Reading a Helical Minibinder Against Nucleoside 2-Deoxyribosyltransferase

The target is nucleoside 2-deoxyribosyltransferase, an enzyme that transfers deoxyribose between nucleobases; the chain used here may be only one domain of it. The structures and rankings below all come from computer prediction, and no experiment has tested them.

Target sequence: MKKIYLATPLSGDKRVDMSTAAVILRDAGFDVYCPVEHKIPNAWDYPNNEWGLMVFQSDIDAINAADIVVMLSYGRMSTAGANWEAGYSFGIGKTVIIVEMTDEVMSLMVANGRYATVKGLEGLVEYDWNTMPKTRTNTEQK

The binder is a 72-residue minibinder whose two helices both face the target.

Starting design: NKKKIKKRLARLERRIKKLIKKIIKLIKEYEELKERKDGDGEEIEEAAEEIELTILMLIQFIILFKRFAAKA

The predicted pose of the binder on its target:
């Protein structure tokens, strides 16, 4: 079973999008790592810098193990962490699929490092994982 | 391709049904937690949050289903 790392926002209002994307991908037959599901036990016992290192290490290990990385992109409103993870994933040779959650233009660095882009969760449902076309969206055609 | 759309609709329908069953189960578990004398307030709040998240996901899958049904 192929493994997907879901590069997701950690904010509460985007948690629904992340959980829905994870279910879409699991229903498509993937083993999905969703970072919010892997909470650090006793997180309140750690200073922020130690908590940050634990999150970083856990996410790096999961990216390294993944066959494919899927990122939910909110354009310029995407988190710095998710954008960084997309860049790291490209740098170590992972296939990065972007899910465009807004109409905002994404970072040129992220855009040029990805394999394909789909439009929203609808585009994620439609994506043909057997052929994996290098799709682009109208937002990217500027 | 209408054949791909029908497969997607069937998959979405199965997910919607699974989410409805999950919500019913979560509500039952939530009510059992509230009736316990030794109930943990944090545990009850987490159960309520799980119900909310599952309902919101159900709404997203219904929207997806409607969009693909319009294409069929």
């Amino acid at each position: 079973m192929k493994k997907i790392y879901l590069a997701t926002p950690l904010s509460g209002d985007k948690r629904v999008d992340m959980s829905t994307a994870a279910v879409i991908l699991r229903d498509a037959g993937f083993d999905v790592y969703c970072p919010v599901e892997h909470k650090i036990p006793n997180a309140w016992d750690y200073p922020n810098n130690e908590w940050g290192l634990m999150v970083f290490q856990s996410d790096i290990d999961a990216i390294n193990a993944a066959d494919i990385v899927v990122m939910l992109s909110y354009g310029r409103m995407s988190t710095a962490g998710a954008n960084w993870e997309a860049g790291y994933s490209f740098g170590i040779g992972k296939t990065v699929i972007i899910v465009e959650m807004t109409d905002e233009v994404m970072s040129l660095m992220v855009a040029n490092g990805r394999y394909a882009t789909v439009k929203g969760l609808e585009g994620l449902v439609e994506y043909d994982w057997n052929t994996m076309p290098k799709t682009r969206t109208n937002t990217e055609q500027k | 391709n209408k054949k791909k759309i029908k497969k997607r609709l069937a998959r979405l329908e199965r997910r919607i049904k699974k989410l409805i069953k999950k919500i019913i189960k979560l509500i039952k578990e939530y009510e059992e937690l509230k009736e316990r004398k030794d109930g943990d307030g944090e545990e009850i709040e987490e159960a309520a949050e799980e119900i909310e998240l599952t309902i919101l996901m159900l709404i997203q899958f219904i929207i997806l289903f409607k969009r693909f049904a319009a294409k069929a």

The modelled site is built from target helices. One stretch supplies R15, V16, D17, S19, T20, V23, I24 and D27; another supplies L121, E122, V125 and E126. It therefore mixes greasy side chains with several acids.

Binder helix 1 offered three arginines. R8 lay against V125 and E126 and hydrogen-bonded to the backbone of E126, R11 lay against D27, and R15 touched V23 and formed a salt bridge with D27. Binder helix 2 supplied a mostly nonpolar row. L53 and L56 met V16, with L53 also on R15; M57 sat on S19; F61 covered T20, V23 and I24; L64 met L121 and E122; and F68 covered E122, V125 and E126. Among them, Q60 contacted V16 and T20 and hydrogen-bonded to D17, R67 rested on E122, and K71 formed salt bridges with E122 and E126.

Each mutant below is compared with the reference, meaning the best design up to that point.

1. The first mutant carried M57->Q, in the middle of binder helix 2. It ranked far lower, and the starting design stayed the reference. M57 had rested on target S19; Q57 made only slight contact with V16, S19, T20 and V23, and the neighboring L53 lost its contact with V16. A likely reason is that glutamine's polar end is a poor substitute for a nonpolar side chain here.

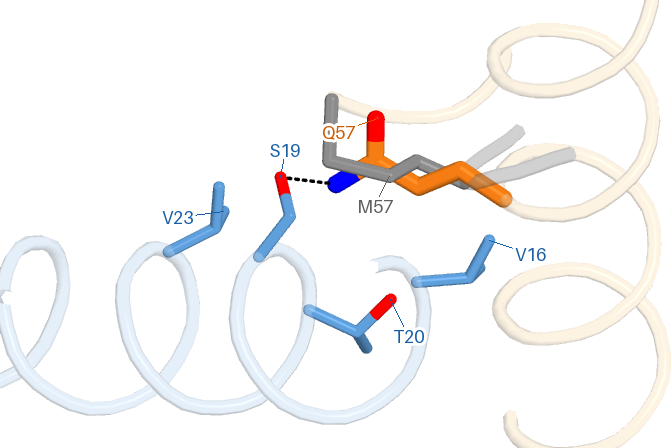
M57->Q in the binder, shown with the old side chain in gray, the new one in orange and target residues V16, S19, T20 and V23 in blue. Only one of the repeated predictions is pictured each time, with dashes for its possible hydrogen bonds; a bond that most other predictions lack is treated as absent in the text.

2. The next mutant combined R11->K+R67->K, one swap on each binder helix. It ranked about level with the reference, which was kept. K67 still lay against target E122, as R67 had, while K11 made weaker contact with D27 than R11 did. Both swaps preserved positive charge beside an acid, which may be why the prediction hardly moved.

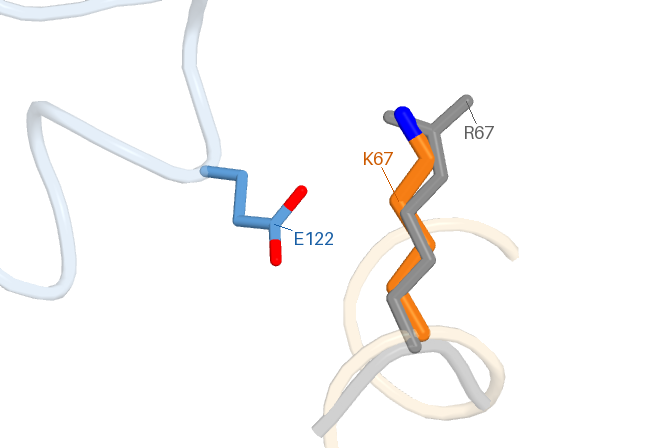
R67->K in the binder, beside target residue E122.

3. R67->N+F68->Y changed two adjacent residues near the end of binder helix 2. This mutant ranked lower and was set aside. N67 hydrogen-bonded to target E122, but Y68 kept only E126 from the E122, V125 and E126 surface that F68 had covered. New contacts from R8 and L12 to V125 did not make up the difference. The reduced aromatic coverage is a plausible cause, though the pair cannot show which swap mattered more.

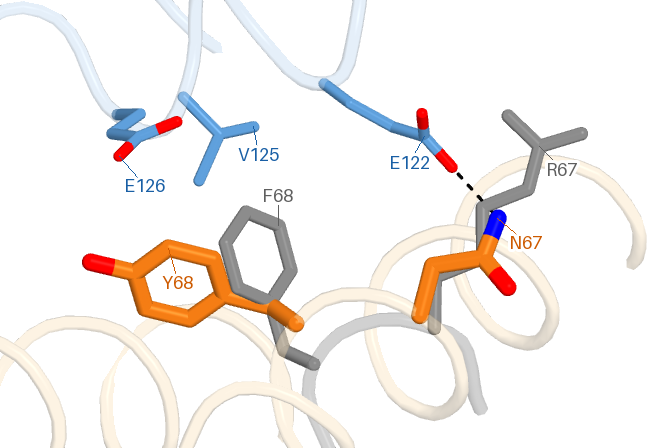
R67->N and F68->Y in the binder, with target residues E122, V125 and E126.

4. E46->N+L56->G came next, both on binder helix 2. The mutant ranked higher and became the new reference. Residue 46 had no steady target contact before or after. L56 had lain on target V16, whereas G56, with no side chain to offer, barely met it. Q60 also lost V16, but M57 gained T20 alongside S19. Removing bulk at 56 may have let M57 settle better, although E46->N came along and its share is unknown.

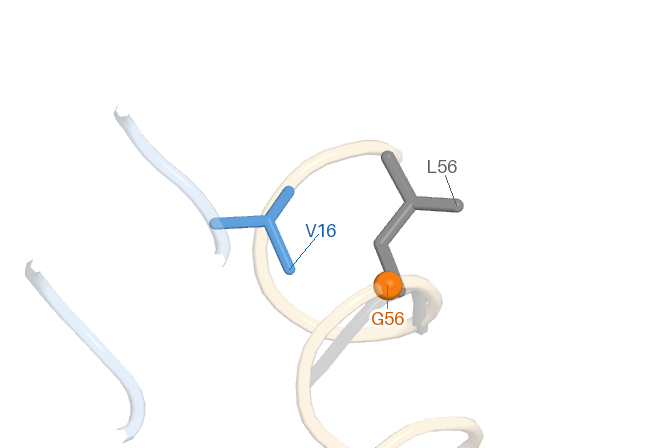
L56->G in the binder, beside target residue V16.

5. With those two swaps in place, R11->Y was tried on binder helix 1. The modelled interface improved again, and this mutant became the reference. R11 had been making only slight contact with target D27; Y11 both lay against D27 and hydrogen-bonded to it. Tyrosine pairs an aromatic ring with a polar hydroxyl, a combination that probably suits an acid bordered by nonpolar residues.

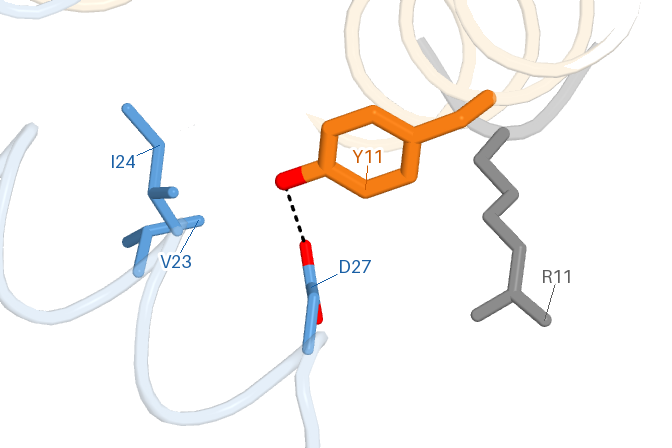
R11->Y in the binder, with target residues V23, I24 and D27.

6. E50->D+L53->H altered the early part of binder helix 2. The outcome was close to a tie, so the reference did not change. Residue 50 touched nothing steadily in either version. H53 held the same target residues as L53, namely R15, V16 and S19, and added a hydrogen bond to S19, while M57 lost T20. That gain and loss may have roughly cancelled.

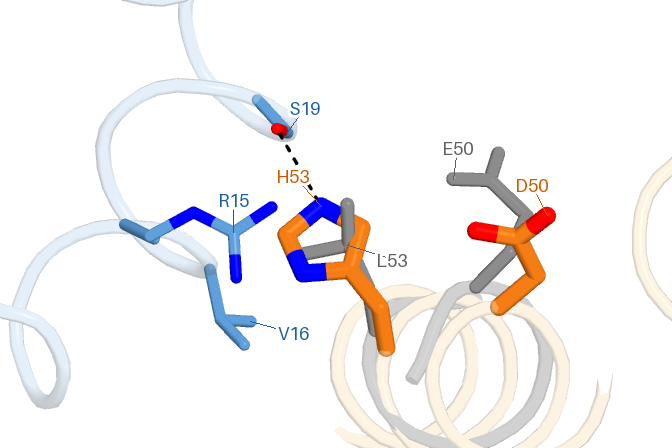
E50->D and L53->H in the binder, with target residues R15, V16 and S19.

7. R8->I+Y11->A replaced two residues on the target-facing side of binder helix 1. The mutant ranked about the same as the reference and was not carried forward. I8 stayed on target V125, but A11 was too small to keep any steady contact with D27. Elsewhere, K4 reached E126, including a hydrogen bond to its backbone, and L64 added V125. These new contacts may have offset the loss of Y11's.

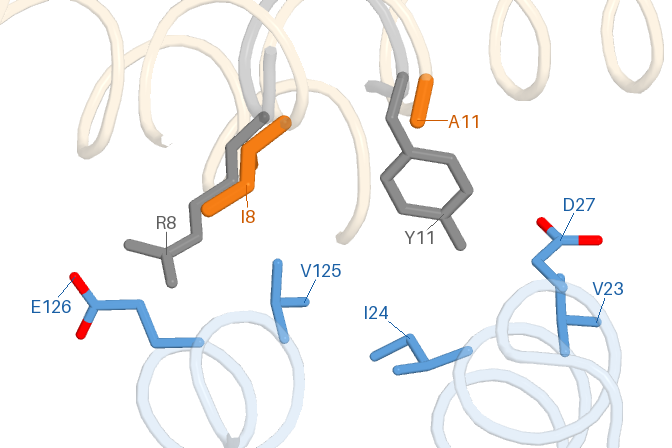
R8->I and Y11->A in the binder, with target residues V23, I24, D27, V125 and E126.

8. Y11->D+L53->Y placed one swap on each helix. The modelled interface deteriorated badly, and the reference stood. D11 lost all steady contact with target D27, as expected when one acid faces another. Y53 kept R15, V16 and S19 and hydrogen-bonded to S19, though M57 lost T20. New polar links, including salt bridges from K4 to D128 and from E50 to R15, did not rescue the ranking. The acid at 11 is the likelier culprit, but the two swaps were never separated.

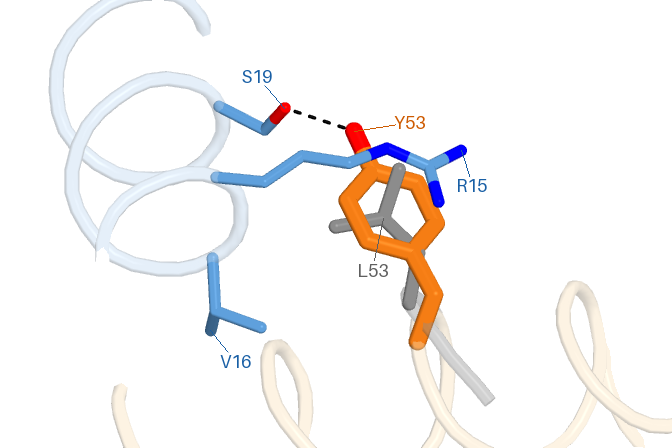
L53->Y in the binder, with target residues R15, V16 and S19.

9. R8->Y was tested alone on binder helix 1. It made no clear difference to the ranking, and the reference was retained. Y8 covered target V125 and E126, where R8 had been touching only V125, and Q60 picked up V16 and a hydrogen bond to D17. The contacts grew without a matching gain, and they do not explain why.

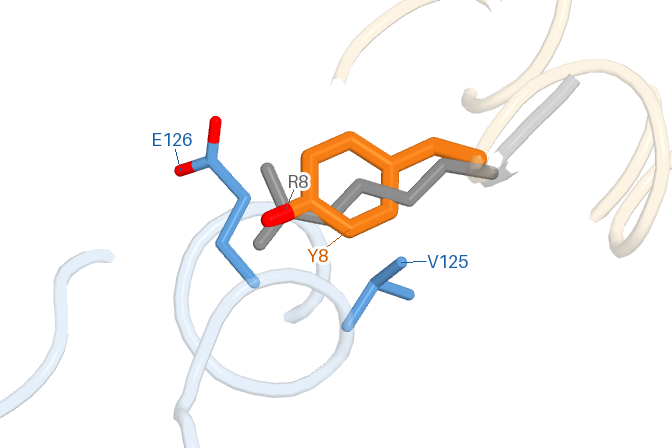
R8->Y in the binder, with target residues V125 and E126.

10. F61->E put an acid at the center of binder helix 2. The mutant ranked far lower, and the reference was unchanged. F61 had covered target T20, V23 and I24; with E61, the model no longer settled on a dependable placement, so no new contacts can be read. A charged side chain is poorly suited to a surface containing valine and isoleucine, which probably accounts for the fall.

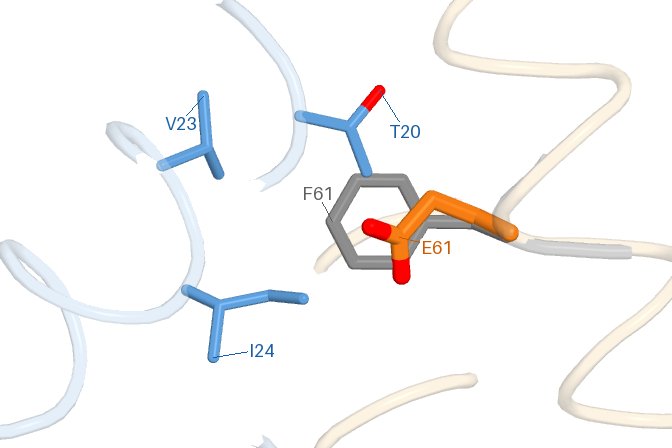
F61->E in the binder, laid onto the earlier design's pose near target residues T20, V23 and I24.

11. R15->D+G56->M reversed a charge on helix 1 and restored bulk on helix 2. It ranked far below the reference, which was kept. R15 had formed a salt bridge with target D27; D15 still touched V23 but brought a second negative charge close to D27. M56 gained V16, while Y11 lost its hydrogen bond to D27 and M57 lost T20. Charge repulsion is the simplest explanation, though M56 may have contributed.

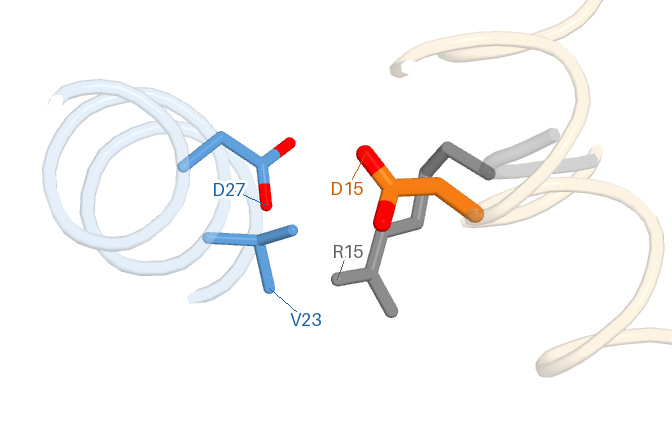
R15->D in the binder, with target residues V23 and D27.

12. M57->Y+L64->Y introduced two tyrosines along binder helix 2. The result was a far lower rank, and the reference remained in place. M57 had met target S19 and T20, and L64 had met L121 and E122. The mutant had no trustworthy predicted pose, so its contacts cannot be compared. Two bulkier, more polar side chains may simply not have fitted, but which one did the damage is unknown.

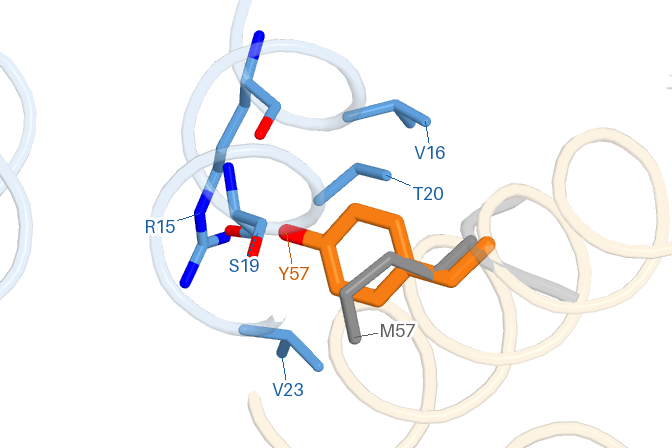
M57->Y in the binder, laid onto the earlier design's pose near target residues R15, V16, S19, T20 and V23.

13. F61->Y+F68->L changed both phenylalanines of binder helix 2. This mutant ranked far lower and was dropped. Y61 kept target T20 and V23 but lost I24. L68 retained only a slight touch on E126, having given up E122 and V125, and R67 also lost E122. Leucine has no aromatic ring, and the shrunken coverage around 68 probably hurt, with an uncertain share due to Y61.

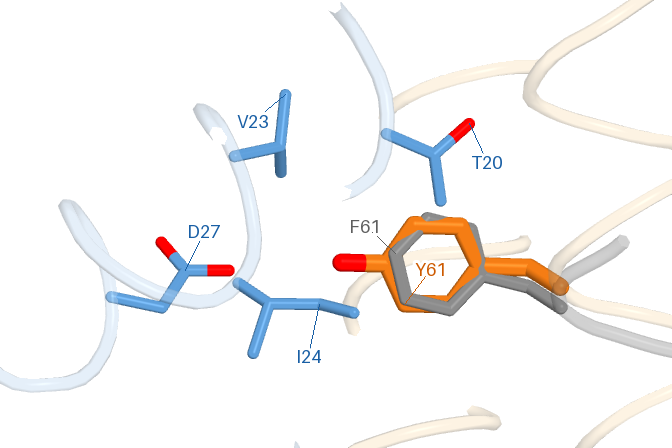
F61->Y in the binder, with target residues T20, V23, I24 and D27.

14. F61->Y+F68->H kept the same tyrosine but paired it with histidine. It ranked lower than the reference, though not by the widest margin, and was not adopted. Y61 again lost target I24. H68 held E122, V125 and E126 and hydrogen-bonded to E126, while R8 lost V125. The lost nonpolar contacts may have outweighed the added polar ones; the pairing leaves the blame shared.

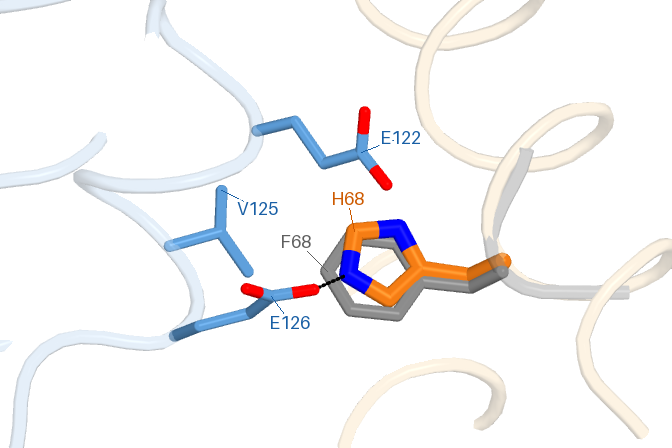
F68->H in the binder, with target residues E122, V125 and E126.

15. M57->Q+F61->T made two neighboring contact residues of binder helix 2 more polar. The mutant fell far behind, leaving the reference as it was. Q57 kept target S19 but lost T20, and T61 had no steady contact where F61 had covered T20, V23 and I24. Q60 gained hydrogen bonds to D17 and T20. Those bonds evidently did not offset the loss, probably because threonine is too small to replace the ring.

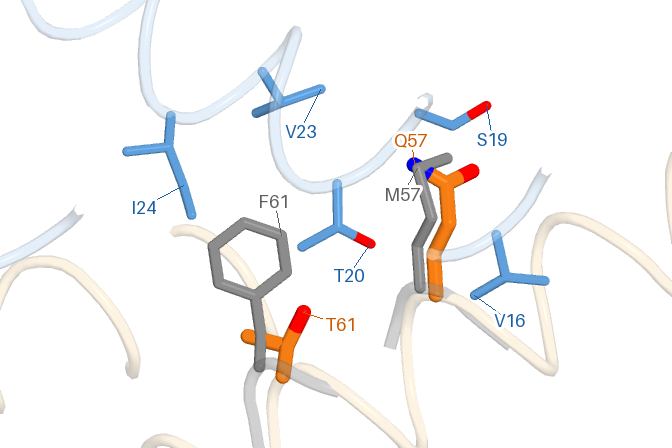
M57->Q and F61->T in the binder, with target residues V16, S19, T20, V23 and I24.

16. Y11->F removed only the hydroxyl from the helix 1 tyrosine. The mutant ranked lower, and Y11 was kept in the reference. F11 lay on target I24 and D27 but could not hydrogen-bond to D27; Q60 gained a hydrogen bond to D17, and M57 lost T20. A wholly nonpolar ring pressed against an acid is a likely disadvantage.

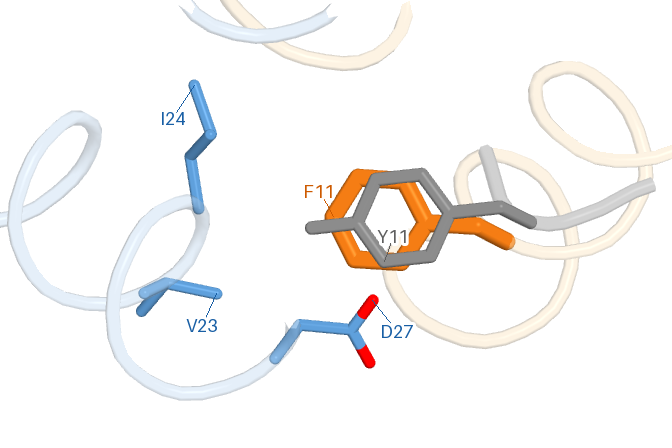
Y11->F in the binder, with target residues V23, I24 and D27.

17. R8->Q was a single swap on binder helix 1. Its ranking was nearly indistinguishable from that of the reference, which was retained. Q8 lay on target V125 just as R8 had. With that contact preserved, the loss of positive charge appears to have mattered little.

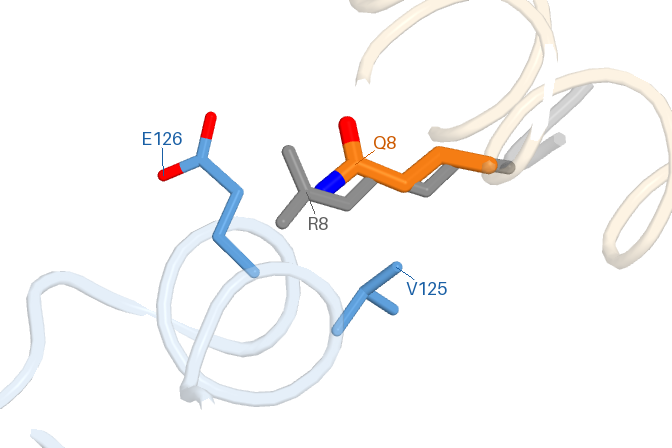
R8->Q in the binder, with target residues V125 and E126.

The best design overall was therefore the mutant carrying E46->N+L56->G and R11->Y. It ranked far higher than the starting design, and its interface was predicted with confidence.

Best design: NKKKIKKRLAYLERRIKKLIKKIIKLIKEYEELKERKDGDGEEIENAAEEIELTIGMLIQFIILFKRFAAKA

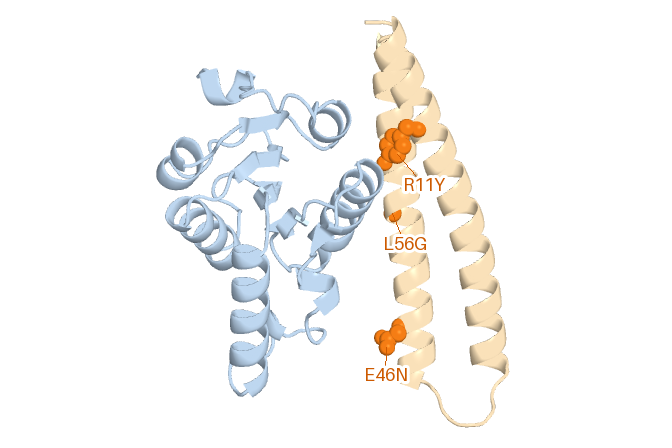
The whole complex, with the target in pale blue, the binder in pale orange and the side chains that differ from the start as orange spheres.

What this target wants, as far as the predictions go, is a nonpolar center with polar and positive residues around it. F61 is the clearest anchor: glutamate there was ruinous on its own, and threonine and tyrosine appeared only in mutants that ranked lower. M57 also favors a nonpolar, flexible side chain, since glutamine alone was strongly disfavored. At 68, phenylalanine was the best choice seen, but every alternative came paired with another swap.

Near target D27, the predictions favor a positive charge at 15 and tyrosine at 11. Acids at either position coincided with steep drops, always in company. Tyrosine outranked both arginine and phenylalanine at 11, yet alanine tied when joined with R8->I, so that contact is helpful rather than indispensable.

Other positions look more forgiving. R8 accepted glutamine or tyrosine with little change, and isoleucine alongside Y11->A. L53 tolerated histidine beside E50->D, and R67 tolerated lysine beside R11->K. Glycine at 56 belongs to the best design, but its benefit was never separated from that of E46->N.

The predictions advise against placing acids near D27, or putting charged or small polar residues where F61 meets V23 and I24. They also caution against counting contacts as progress: several mutants gained hydrogen bonds or salt bridges and still ranked lower when the nonpolar center was disturbed.